The site on the CRISPR-associated protein Cas6 from Sharpea posed a problem of mixed chemistry. Exposed leucines and an isoleucine lay between a loop carrying both charges and a helix bearing adjacent glutamates, so a partner had to cover greasy surface while accommodating the polar groups around it.

The target sequence: MLTKYDITLSFPLGAKFYNNINTLIYKKLMEFIHHLTCINKGGKCKDCPLQDKCQYYHLTGENFSFYPGIIIENSPFTKRLLRQNDELQLVIYLIGECNVSSGYINLFFEEYLNHHIAGSFFLIKQLEYSQIKLSKIKRNTLSFSSLFEKDSFKSVYNNMMIYYRNNYGMDLSILEDDYEMLNTIESSLEPIKFKTRYIKPKGIICQSIIISEEIEDIIFYTGLGRYNYMGGGRIEN

The starting design, a 77-residue minibinder: AMKIREFLIKLIKILQEIMEMLMKFYSSSSNGNGSGRYTRKRKRWIFRMVIIIKQIMRVLMIWINEFEEDEEEEDDD

Predicted starting complex, target first:
Amino acid sequence: MLTKYDITLSFPLGAKFYNNINTLIYKKLMEFIHHLTCINKGGKCKDCPLQDKCQYYHLTGENFSFYPGIIIENSPFTKRLLRQNDELQLVIYLIGECNVSSGYINLFFEEYLNHHIAGSFFLIKQLEYSQIKLSKIKRNTLSFSSLFEKDSFKSVYNNMMIYYRNNYGMDLSILEDDYEMLNTIESSLEPIKFKTRYIKPKGIICQSIIISEEIEDIIFYTGLGRYNYMGGGRIEN
Amino acid sequence: AMKIREFLIKLIKILQEIMEMLMKFYSSSSNGNGSGRYTRKRKRWIFRMVIIIKQIMRVLMIWINEFEEDEEEEDDD
């Protein structure tokens, strides 16, 4: 089960963003969740005695070591200048059982931000969630417009599906065969610093993969790979 | 000694579960048809309870650290 948040923010006085606003929103959301949940100050999340019930550790895929269960749709081409009464559309996904934490999203936008993001006043025009019915589909060719991890396609795909199954309660199948990734380019994205970890995204951009097996359509919503939570591994087609 | 520490950790974990339930109720209130003053009042009440529960867990964690330090000193000889 995949939960989708559709969020529309209006900026009655306009806005100017110096950075990718979707990345900033995700960073502040995860910092907010950490602020509400962390009681072991100065401790490492890996060694925390409260780890097994810690919502931050669970939602971040073990402090960004694996696959976070909260994902923002993102691209390198987010809006940087909003005129008076322009709107910003945001989509956030919650993977499987992570939907029990949806209250953090509502609380974040409704109360914590206090009508301001990146110094700009906003009003909430839409803050709604729905369930997406997932299926398996057949697609002959996949192209990825942003990076995912440096590994075989089978490993990248299956590792995410297994993690989602085991940690978020998803019913997702894996691939039996490996597929050659054609015209790959090594790439990286700007580093991001969370309260609990510094992330330097590195991976590959793949022009095409020819696939004969059915695949889970979740990847067209969430992207694929370790960095999908902030826009990595997005599929072009 | 060890039983007290284990009890306090269990209590914190129960409070963590209560906090999860409160956040689930918060989102259920948001996705309903009610957006009036009663709904906003309930959401603010839930948020205040979350903050109170966090402070209680902080105090318990401080106590746990104090018990652990005292036991380590008593085992020195």

The binder met the site with two helices. Helix 1 ran from the target's L50, D52 and K53, across G103 and L107, to Y129, while helix 2 reached from the target's E110 and E111 back to L36 and I39. All structures and binding effects here were computed, and would need experiments to confirm them. Each mutant was built on the current lead, the best design up to that point, and compared with it.

## Mutant 1: S27->K + S28->E + S29->A

Three serines in binder helix 1 were replaced. S27 had hydrogen-bonded to target S102, S28 had grazed target Y129, and S29 had no consistent partner. Predicted affinity increased relative to the starting design, and this became the current lead. K27 kept the S102 bond and lay against Y129, while E28 and A29 made no lasting contact. Binder K13 also gained a hydrogen bond to the backbone of target P49. Lysine's reach may have helped, as may replacing serines with better helix formers, but the edits were not separated.

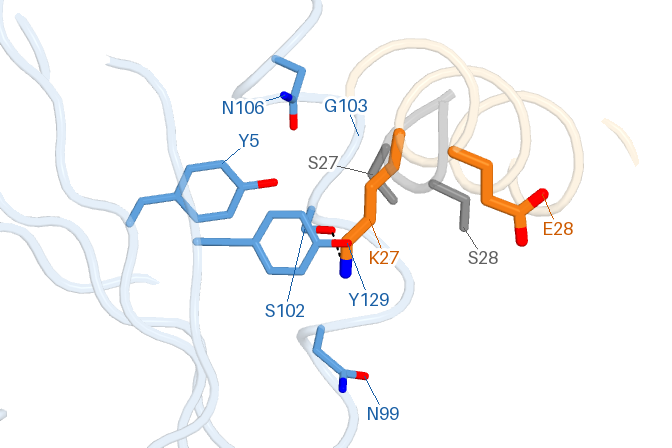
S27->K and S28->E near target S102 and Y129, with old side chains gray, new ones orange and target residues blue. Only one of the repeated predictions is pictured each time, with dashes for its possible hydrogen bonds; the text follows the consensus of the predictions, so the two can differ.

## Mutant 2: K13->A

Besides bonding to the P49 backbone, binder K13 had rested on target L50, D52 and K53 and formed a salt bridge with D52. As modeled, alanine appeared to impair binding. A13 held none of these contacts, and binder E17 stopped packing on K53. Gains elsewhere did not compensate, suggesting that the loop needed lysine's length, its charge or both.

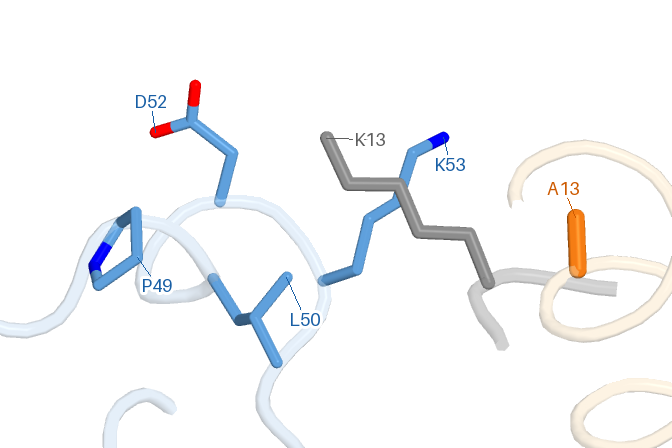
K13->A beside target P49, L50, D52 and K53.

## Mutant 3: E17->Q + E20->K + K54->M

Binder E17 had formed a salt bridge with target K53, E20 had touched target Q55, and K54 had bonded to the backbone of target H35 while leaning on L36. This mutant was expected to bind far less avidly than the current lead. It could not be placed reliably, leaving no contacts to interpret. Neutralizing an acid, reversing a charge and removing a hydrogen-bond donor could each have contributed.

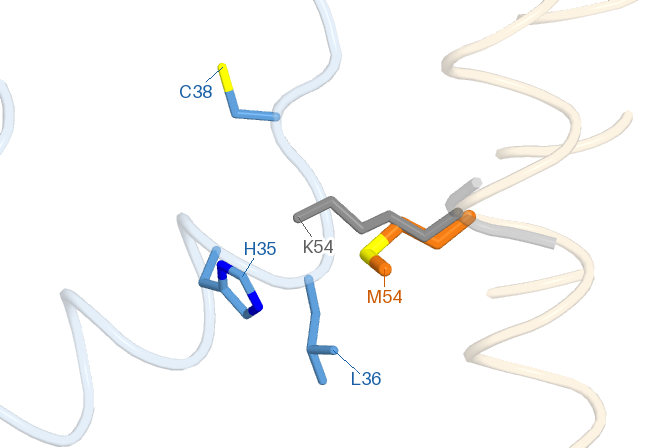
K54->M beside target H35, L36 and C38.

## Mutant 4: E20->M

Binder E20, which lay against target Q55, was changed alone. Introduced into the current lead, methionine produced essentially no net change in predicted binding and was not kept. M20 touched target Q55 and V100. The acid therefore seemed dispensable here, or its loss was balanced by the added hydrophobic contact.

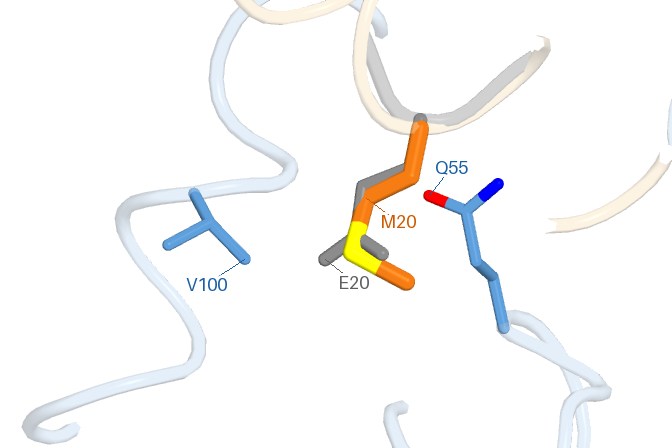
E20->M beside target Q55 and V100.

## Mutant 5: I9->A + K43->R

Binder I9 had brushed target P49 and L50, and K43, on helix 2, had formed a salt bridge with target E110. With these edits, computed binding came out weaker than for the current lead. R43 bridged both E110 and E111, but A9 lost touch with the target, and binder K13 lost its links to target P49, D52 and K53. Isoleucine may have braced that end of the interface, though a cost from arginine could not be excluded.

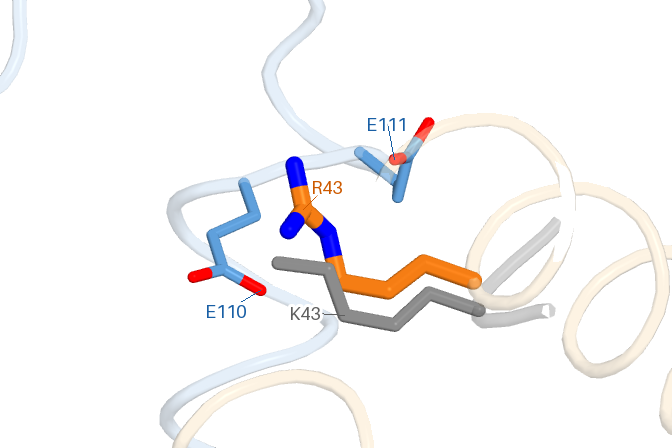
K43->R beside target E110 and E111.

## Mutant 6: Q16->T + S30->P + F47->D

Binder Q16 had rested on target K53, S30 had touched target N106 and bonded to E110, and F47 had covered target L107 and E111. The result was predicted to be a much looser binder than the current lead. No dependable arrangement emerged. Proline could have disrupted helix 1, threonine suits helices less than glutamine, and aspartate would have put a negative charge against a leucine and a glutamate.

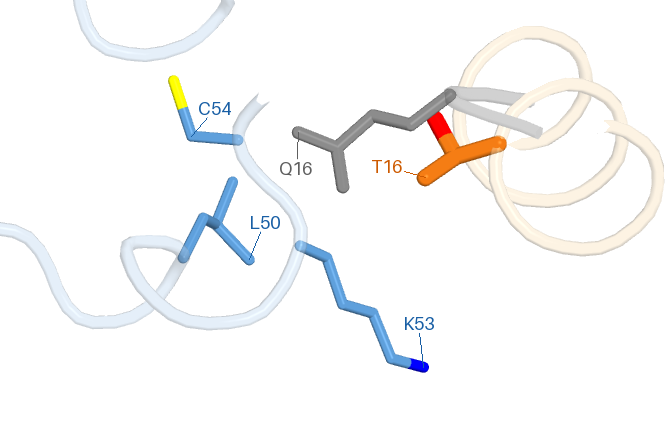
Q16->T near target L50, K53 and C54.

## Mutant 7: N31->M + M57->Q

Binder N31 had sat against target Y129, and M57 against target I39. Modeled affinity decreased relative to the current lead. M31 spread onto target Y5 and E128, and Q57 still met I39, but binder Q16 and E17 no longer packed on target K53, and K13 lost its backbone bond. An amide may have covered I39 poorly, or M31 may have shifted helix 1.

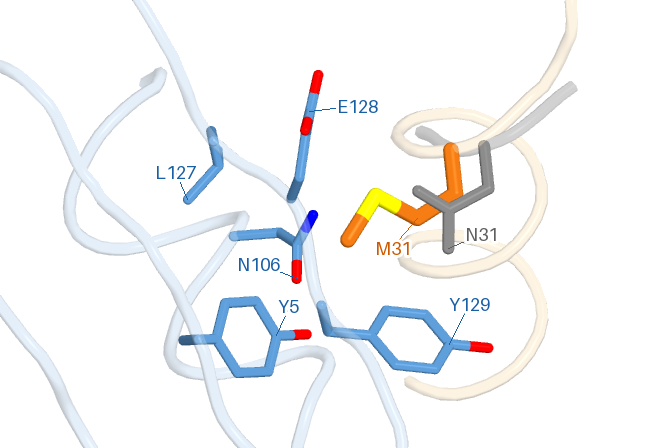
N31->M near target Y5, E128 and Y129.

## Mutant 8: E17->D + F47->Y

Binder E17 had paired with target K53, while F47 on helix 2 had lain over target L107 and E111. In the model, these conservative edits appeared to enhance binding, and the mutant became the current lead. D17 and Y47 kept the same partners, so the contacts did not explain the gain. Possibly the shorter acid gave up less flexibility, or tyrosine better suited the border between leucine and glutamate.

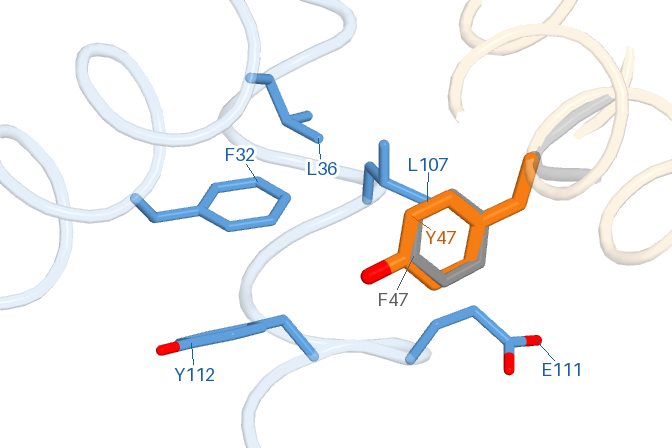
F47->Y near target L107, E111 and Y112.

## Mutant 9: Q16->E

Binder Q16, lying against target K53, became an acid of nearly identical shape. The mutant was expected to bind far less avidly than the current lead. E16 still touched K53 but formed no salt bridge, and binder D17 stopped packing on that lysine. Such modest changes hardly accounted for the size of the loss. An extra charge beside D17, partly removed from water and left unpaired, was a plausible cause.

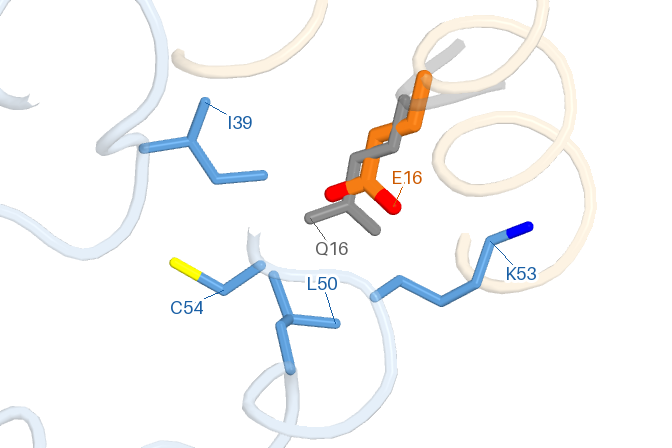
Q16->E near target I39, L50, K53 and C54.

## Mutant 10: S30->R

In the current lead, binder S30 hydrogen-bonded to target N106 and E110. Introducing arginine produced a loss in predicted binding. R30 found no lasting partner, even though its charge complemented E110. The short hydroxyl probably fitted a spacing that the long side chain could not match.

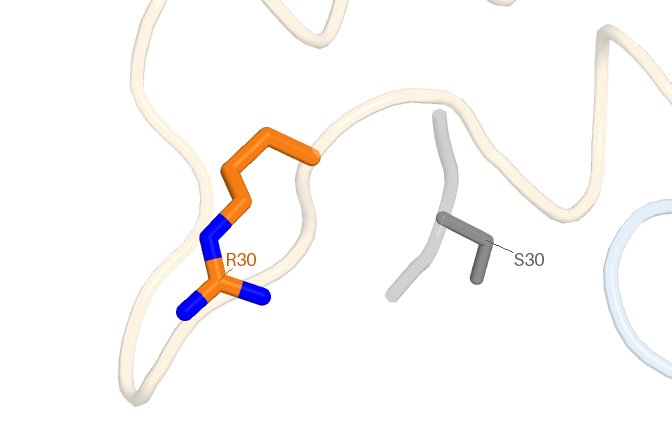
S30->R, with the old binder laid onto the new pose and no target residue close enough to be drawn.

## Mutant 11: K27->T + R44->K

Binder K27 had bonded to target S102 and touched Y129, and R44 had formed a salt bridge with target E111. With this pair, computed binding came out weaker than for the current lead. T27 kept the S102 bond and Y129 contact and added a bond to the target G103 backbone, while K44 still bridged E111. Binder S30, however, lost its bond to target E110, which may have outweighed the addition.

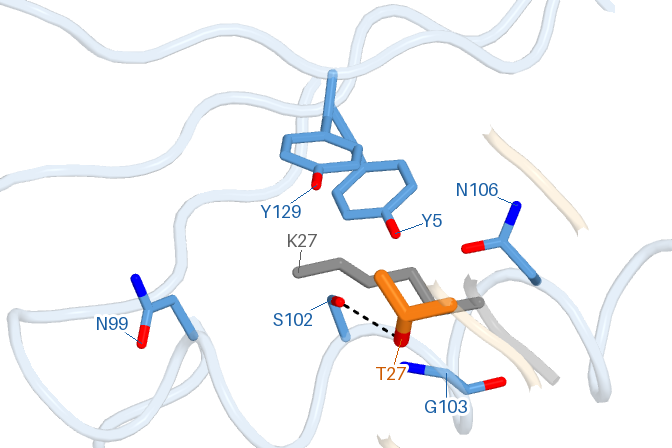
K27->T near target S102, G103 and Y129.

## Mutant 12: Y26->L + Y47->W

Both binder tyrosines had pressed on target L107. Y26 had also touched target N106 and bonded to E110, and Y47 had met target E111. The resulting design was predicted to be a far looser binder than the current lead. Its position on the target was too uncertain to read. Leucine lacked the ring and hydroxyl, and tryptophan may have been too bulky, but neither was tested alone.

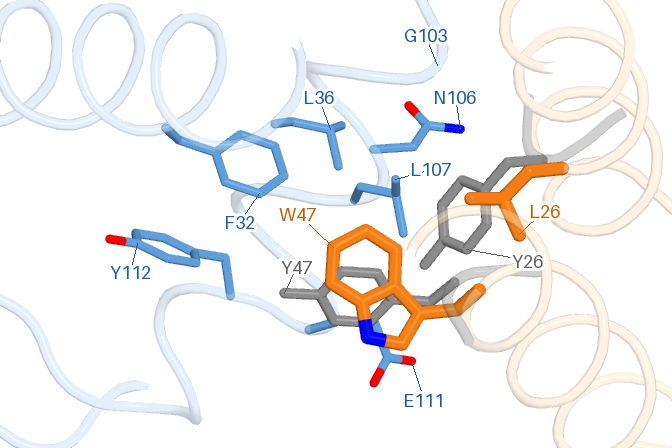
Y26->L and Y47->W around target N106, L107 and E111.

## Mutant 13: K27->I + R44->K

Binder K27, the partner of target S102 and Y129, was again changed along with R44, the partner of target E111. Predicted affinity fell relative to the current lead. I27 nestled against target S102, G103 and N106 without hydrogen bonding, K44 kept the salt bridge, and binder S30 let go of N106 and E110. As in mutant 11, a beta-branched residue may have displaced S30, although the shared R44->K could equally have caused both losses.

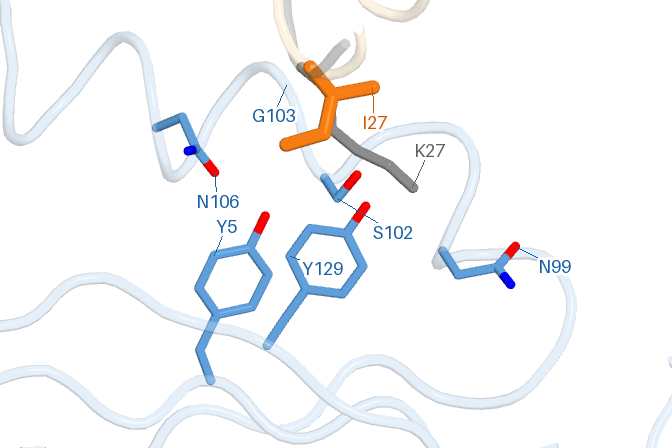
K27->I near target S102, G103, N106 and Y129.

## Mutant 14: M57->Y

Binder M57, on helix 2, had covered target I39. Modeled with tyrosine there, binding appeared impaired. Y57 still met I39, and binder Q16 and K54 even gained packing contacts, so the contacts offered no explanation. Together with the earlier glutamine, this hinted that I39 preferred a flexible, nonpolar neighbor.

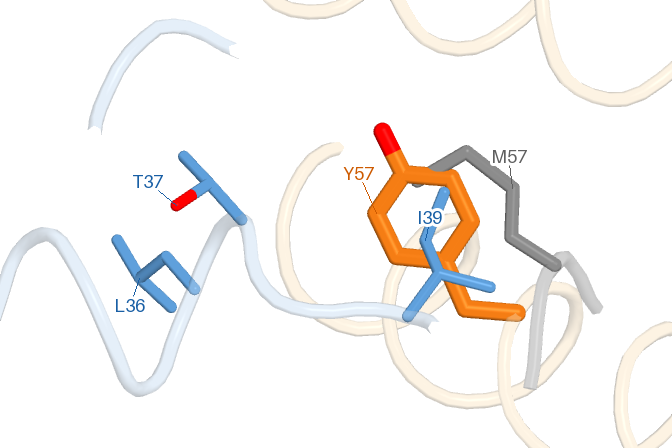
M57->Y near target L36, T37 and I39.

## Mutant 15: E20->M + K54->N

In the current lead, binder E20 touched target V100, and K54 bonded to the backbone of target H35. The mutant was expected to bind less avidly. M20 met target Q55 and V100, N54 bonded to the target L36 backbone instead, and binder R58 took over H35. Since E20->M had been neutral, albeit in an earlier lead, losing the long, charged lysine was the likelier cause.

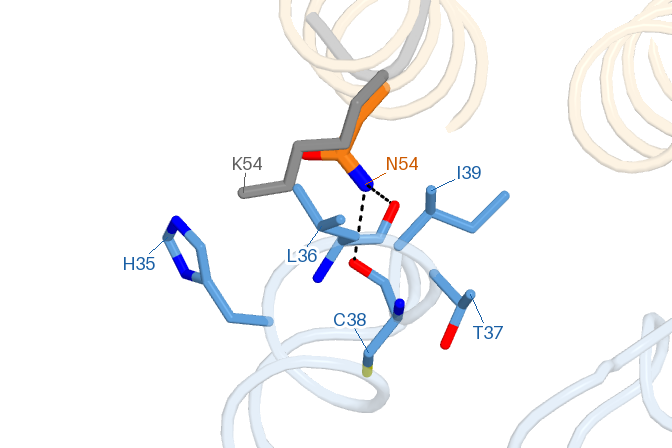
K54->N beside target H35, L36 and I39.

## Mutant 16: M19->I + R44->N + K54->Y

Binder M19 had skimmed target L36, Q55 and Y104, R44 had paired with target E111, and K54 had held the target H35 backbone. With all three changed, computed binding came out much weaker than for the current lead. I19 and N44 made only glancing contact. Y54 lay on target L36, T37 and I39 and bonded to Y104, which apparently could not repay the lost salt bridge and backbone bond, though no single edit could be blamed.

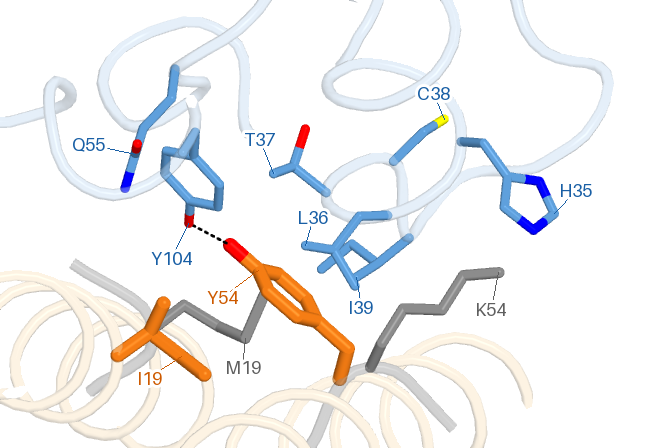
K54->Y and M19->I near target H35, L36, I39 and Y104.

## Mutant 17: M23->V

Binder M23 had sat in the middle of the interface, on target G103, Y104 and L107. Introduced into the current lead, valine produced a gain in predicted binding and was kept. V23 retained those partners, binder M19 settled onto target L36, and binder E20 touched target Q55 and bonded to Y104, although binder Y26 lost its bond to target E110. A compact side chain opposite glycine probably let the helices seat more closely.

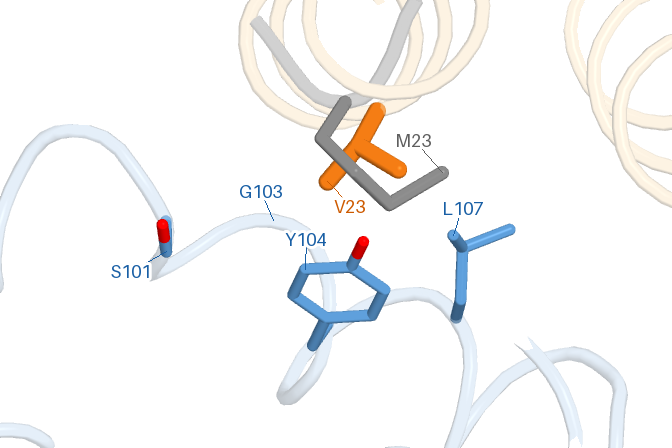
M23->V against target G103, Y104 and L107.

## What the target wanted

The best design was mutant 17, which carried E17->D + M23->V + S27->K + S28->E + S29->A + F47->Y and was predicted to bind far better than the start.

Its sequence: AMKIREFLIKLIKILQDIMEMLVKFYKEASNGNGSGRYTRKRKRWIYRMVIIIKQIMRVLMIWINEFEEDEEEEDDD

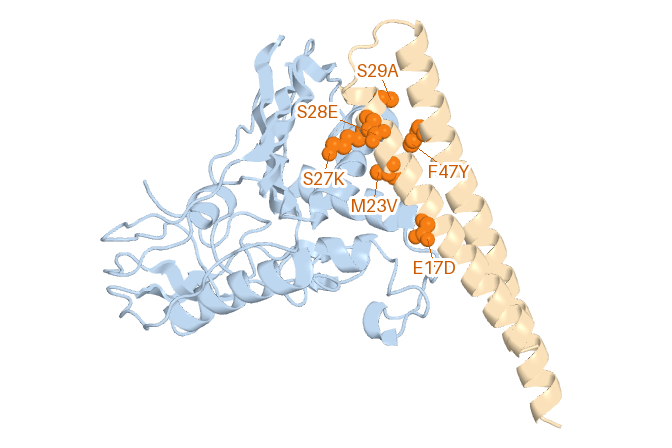
The whole final complex, with the target pale blue, the binder pale orange and side chains that differ from the start as orange spheres.

The predictions favored a close-fitting nonpolar center. Compact V23 faced target G103 and Y104, the binder tyrosines at 26 and 47 lay on target L107, and flexible M57 covered target I39, assisted by binder I12 and M61, which were never varied.

Around that center they favored polar side chains of suitable length and charge. The clearest case was binder K13 against target D52 and the P49 backbone, with neutral Q16 and acidic D17 beside target K53, and small S30 near target E110. Combined edits gave less direct support for binder K27 at target S102 and Y129, K54 at the target H35 backbone, and basic residues on helix 2 facing target E110 and E111. Binder position 20 accepted glutamate or methionine.

The predictions argued against truncating binder K13, or placing an acid at 16, arginine at 30 or tyrosine at 57. Combinations that put proline at 30 with an acid at 47, or replaced both central tyrosines, fared especially badly. Added contacts alone were a poor guide, since the predicted gains all came from edits that kept their main partners on the target.